Designing a minibinder against the bacterial transcriptional regulator MraZ

The surface of MraZ that this binder covers is mostly helical, with leucines, valines and an isoleucine lying among charged side chains, beside a short stretch of strand and an arginine-bearing loop. The binder has 74 residues in three helices. All the structures and binding effects described here are computed, and none is measured.

Target sequence: MRRFRGEAENKVDLKGRVSIPAPFRRVLEEGDQDWSVGLNPNFVIVYGRRNSKCLEGYSLKSMDDVDNLVSRLPRYSKDRETLERLLNAQSVYAQVDENGRIVLSPKLREISNIKDKAIFVGMGDKFQIWEPDSYNQDMILMNKRLSDNNLEEEIYSLLDYKENNNGKI

Starting binder, the first running best: SDEDEEDREKLEIFFELMELLIEAAERGDTEKARRLMLLIDLVAESMDPELAEKAMETLARKLREARARRRRRR

1. Following I13->Y/R67->N, the complex shows greatly impaired predicted binding. In the starting design, I13 on helix 1 rests against target D79, T82 and L83, while R67 on helix 3 forms a salt bridge with target E154. The mutant cannot be placed reliably on the target. Tyrosine may be too bulky for its site, but the two effects cannot be separated.

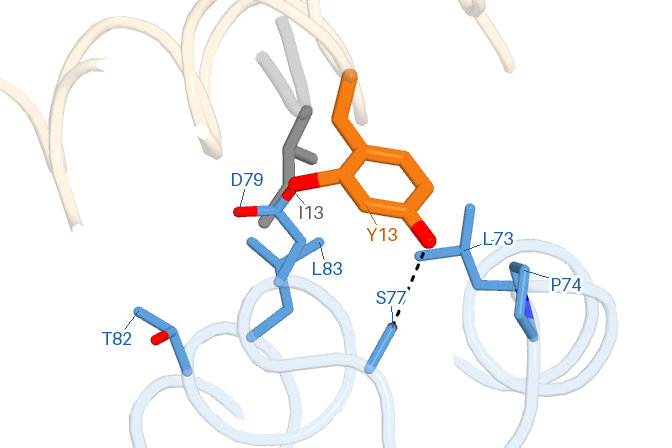
I13->Y near target D79, T82 and L83, with the old side chain gray, the new one orange and target residues blue. Dashes in these pictures mark polar contacts in a single prediction; the description keeps to bonds found in a majority of the models.

2. With T30->Q in place, predicted binding stays about level. At the start of helix 2, both threonine and glutamine only graze target L159 and E163, so the longer polar side chain seems to add little.

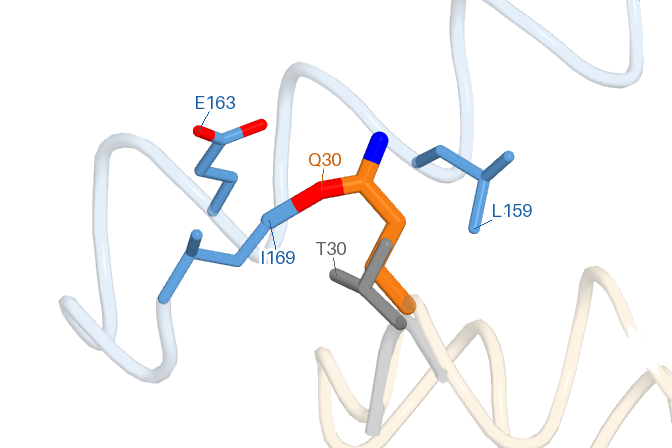
T30->Q beside target L159, E163 and I169.

3. Bearing R70->Y, the binder is expected to bind about as strongly as before. On helix 3, arginine hydrogen-bonds to the backbone of target L158 and lies against Y161 and K162. Tyrosine instead packs against target L158, which may offset those losses.

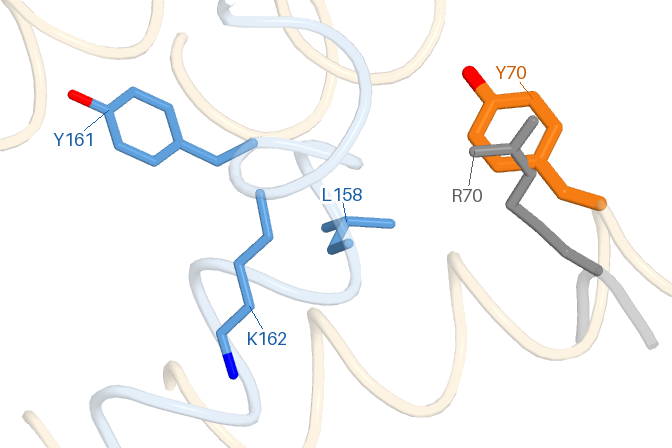
R70->Y with target L158, Y161 and K162.

4. Following E9->K/R27->E/L42->I, modelled binding is essentially unchanged. On helix 1, K9 brings a like charge near target K78, and E27 loses a marginal contact with target K162. On helix 2, I42 settles against target L87, which leucine only brushes. Small gains and losses may cancel.

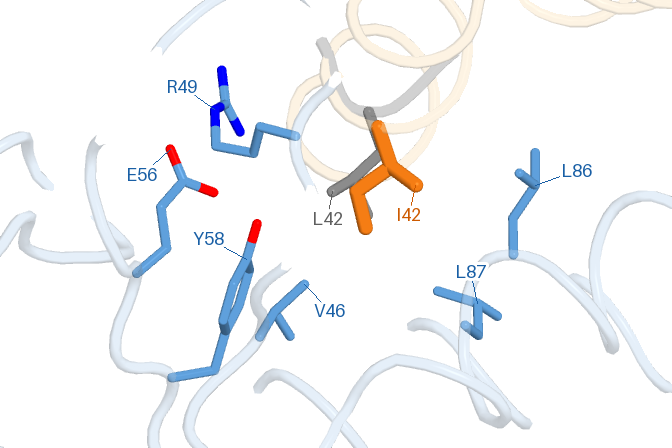
L42->I among target V46, Y58, L86 and L87.

5. With E31->R in place, computed binding holds roughly steady. Neither side chain at this helix 2 position keeps a contact with the target, which probably explains why reversing the charge matters so little.

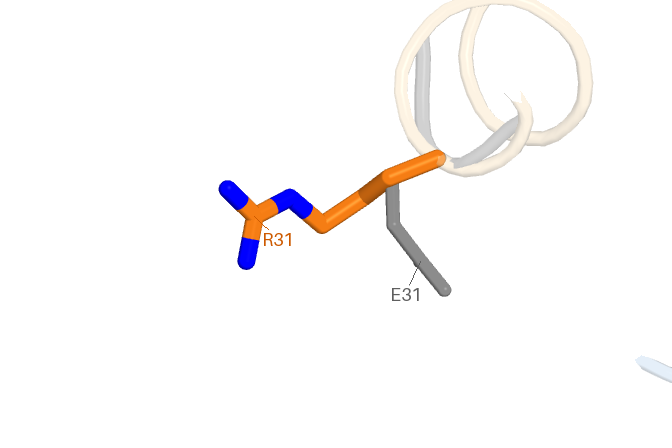
E31->R, with no target residue close enough to draw.

6. Bearing I13->L/T30->Q/R35->A, the binder is predicted to bind more strongly, and this mutant becomes the running best. L13 keeps isoleucine's partners, and Q30 now leans on target L159. On helix 2, A35 gives up arginine's salt bridges to target D65 and D125 and sits against D65, V66 and L69. A small nonpolar residue may suit that partly hydrophobic patch. T30->Q does little alone, but no single mutation can be credited here.

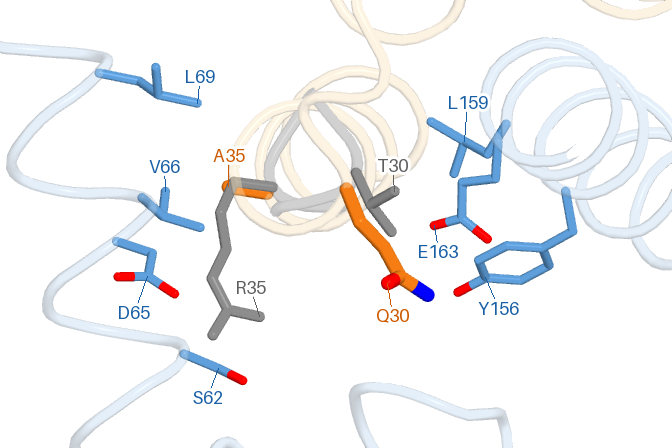
R35->A and T30->Q with target D65, V66, L69 and L159.

7. Following E16->N/L21->G/L42->K, the complex shows little change in predicted binding. On helix 1, N16 removes a negative charge near target D79, while G21 loses leucine's contact with target I155. K42 still lies against target L86 and L87, presumably through its aliphatic stem. Binder R67 also loses its salt bridge, hinting that tyrosine is the larger problem in mutant 1.

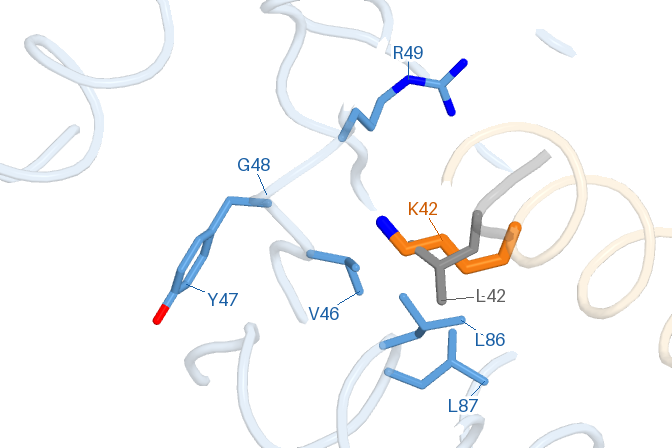
L42->K near target R49, L86 and L87.

8. With L38->S/R70->K in place, predicted binding falls. L38 on helix 2 nestles among target Y58, V66, D125 and K126, whereas the small, polar serine scarcely reaches the first two. K70 keeps its hold on target Y161 and adds L158 and K162, so the lost leucine packing is the likelier cause.

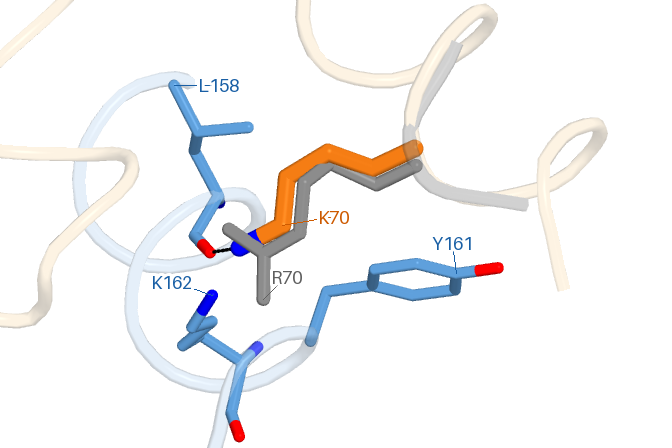
R70->K with target L158, Y161 and K162.

9. Bearing A24->F/L39->I/D41->W, the binder is expected to bind less strongly. Position 24 on helix 1 only skims the target either way. On helix 2, I39 keeps target V66, L69 and L83 but loses V70, and W41 trades salt bridges with target R49 and K126 for contact with L146. Binder E45 also loses hydrogen bonds to target R50 and N51. Disrupting this polar network plausibly contributes to the drop.

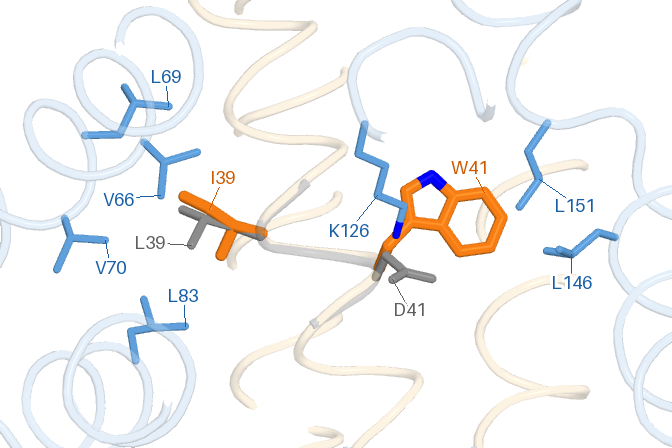
L39->I and D41->W with target V66, V70, K126 and L146.

10. Following D29->N, modelled binding is much the same. In the loop between helices 1 and 2, aspartate makes only a glancing contact with target L159 and asparagine makes no lasting one, so there seems little to lose.

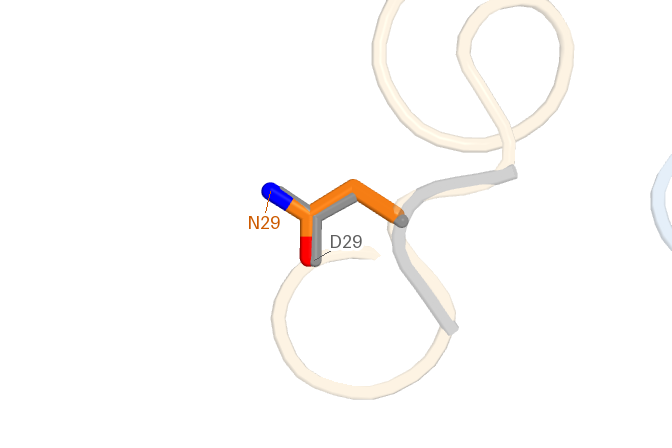
D29->N, with no target residue near enough to show.

11. With E16->R in place, predicted binding rises, giving a new running best. Glutamate puts a negative charge next to target D79, whereas arginine forms a salt bridge with it. This mutation stands alone, and turning repulsion into attraction is the natural explanation. Merely removing the charge, as in mutant 7, supplies no such bridge.

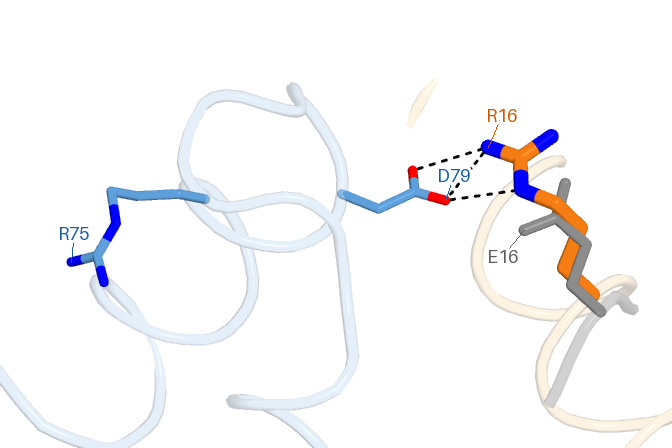
E16->R beside target R75 and D79.

12. Bearing R16->K/D41->E/L59->W, the binder is predicted to bind more weakly. K16 preserves the bridge to target D79, and W59 on helix 3 contacts target L151 as leucine does. E41 still pairs with target K126 but no longer with R49. Its extra methylene may misplace the carboxylate, although the other mutations could share the cost.

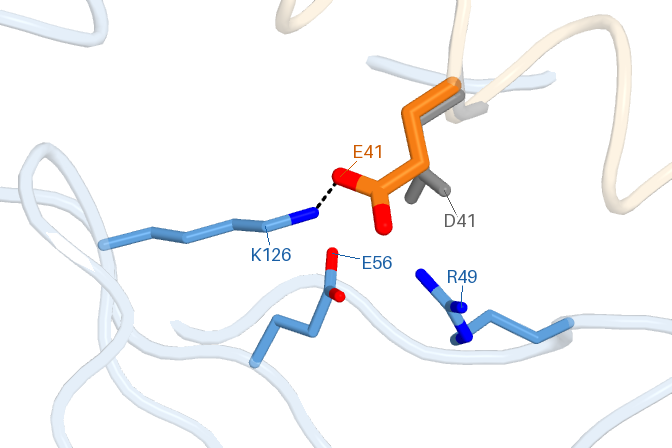
D41->E among target R49, E56 and K126.

13. Following L36->G/R74->A, the modelled complex shows impaired binding. G36 loses most of leucine's contact with target L69, and A74, at the binder's C terminus, lets go of target Y161. That terminal contact also disappears in mutants 2 and 3 without evident harm. Suspicion therefore falls on the glycine, which may also loosen helix 2.

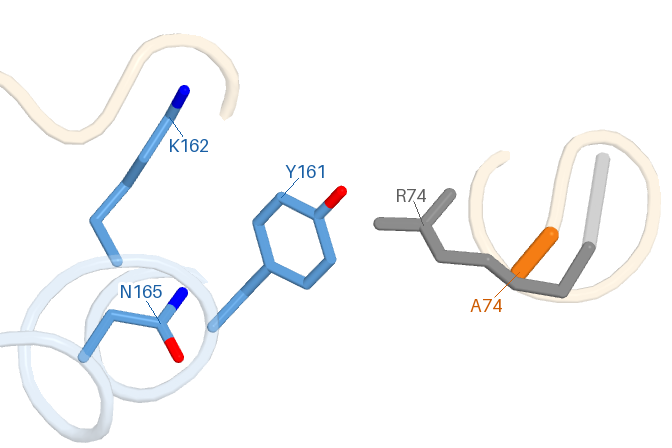
R74->A near target Y161, K162 and N165.

14. With R70->M in place, computed binding stays about level. Methionine lies along target L158 and Y161 as arginine does, adding contact with K162 and a backbone hydrogen bond to Y161. The positive charge appears dispensable here.

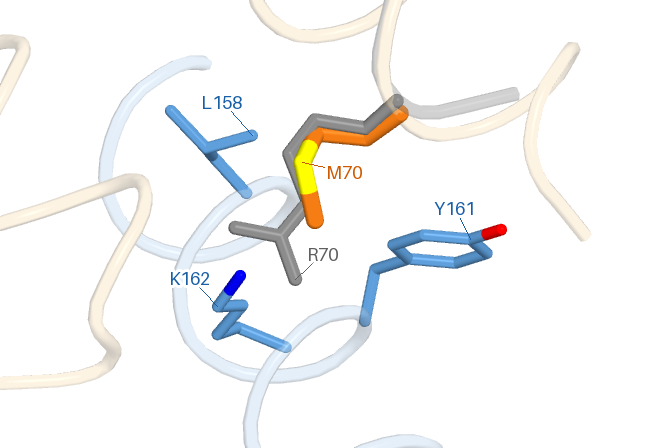
R70->M with target L158, Y161 and K162.

15. Bearing E45->G/S46->N, the binder is predicted to bind more strongly, and both mutations are kept. At the end of helix 2, G45 gives up a salt bridge to target R49 and hydrogen bonds to S52, but retains backbone bonds to R50 and N51. N46 stays against target L86 and hydrogen-bonds through its side chain to the R50 backbone. The backbones of binder D41 and A44 gain bonds to target R49 and N51, respectively. Together, the mutations may let the helix end fit this loop more closely.

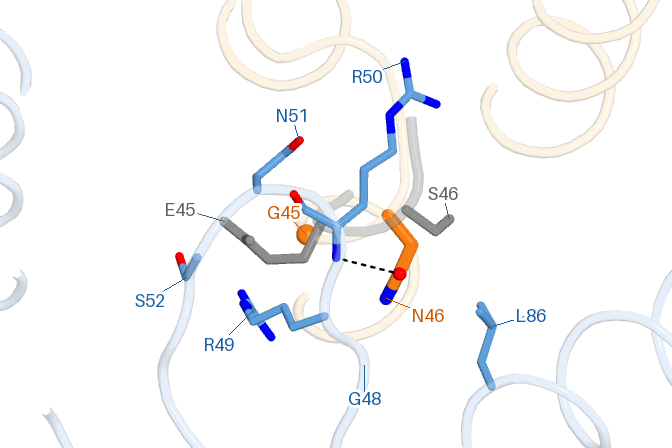
E45->G/S46->N with target R49, R50, N51, S52 and L86.

The best design overall is mutant 15, which carries I13->L/E16->R/T30->Q/R35->A/E45->G/S46->N and is predicted to bind far better than the start.

Final sequence: SDEDEEDREKLELFFRLMELLIEAAERGDQEKARALMLLIDLVAGNMDPELAEKAMETLARKLREARARRRRRR

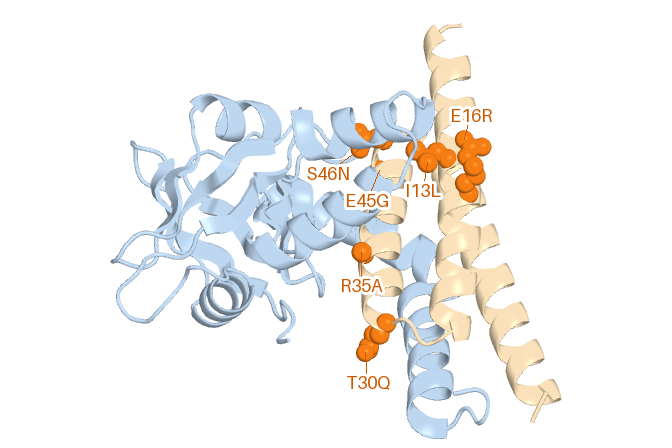
The final complex, with the target pale blue, the binder pale orange and side chains that differ from the start as orange spheres.

Against this target, the predictions favor a binder whose helix 2 lays leucines 36, 38 and 39 over the patch around target Y58, V66 and L69, with alanine alongside at 35. They favor aspartate at binder position 41, bridging target R49 and K126, and glycine with asparagine at 45 and 46, hydrogen-bonding to the target's loop. On helix 1, the preference is for an aliphatic residue at 13 and, most clearly, arginine at 16 opposite target D79. Helix 3 covers the target from L151 to K162, and binder position 70 accepts several large side chains. Binder positions 29, 31 and 42 also tolerate the changes tried.

The predictions argue against tyrosine at 13, small residues at 36 or 38, and larger ones at 41, though each of these warnings comes from a mutant with several changes.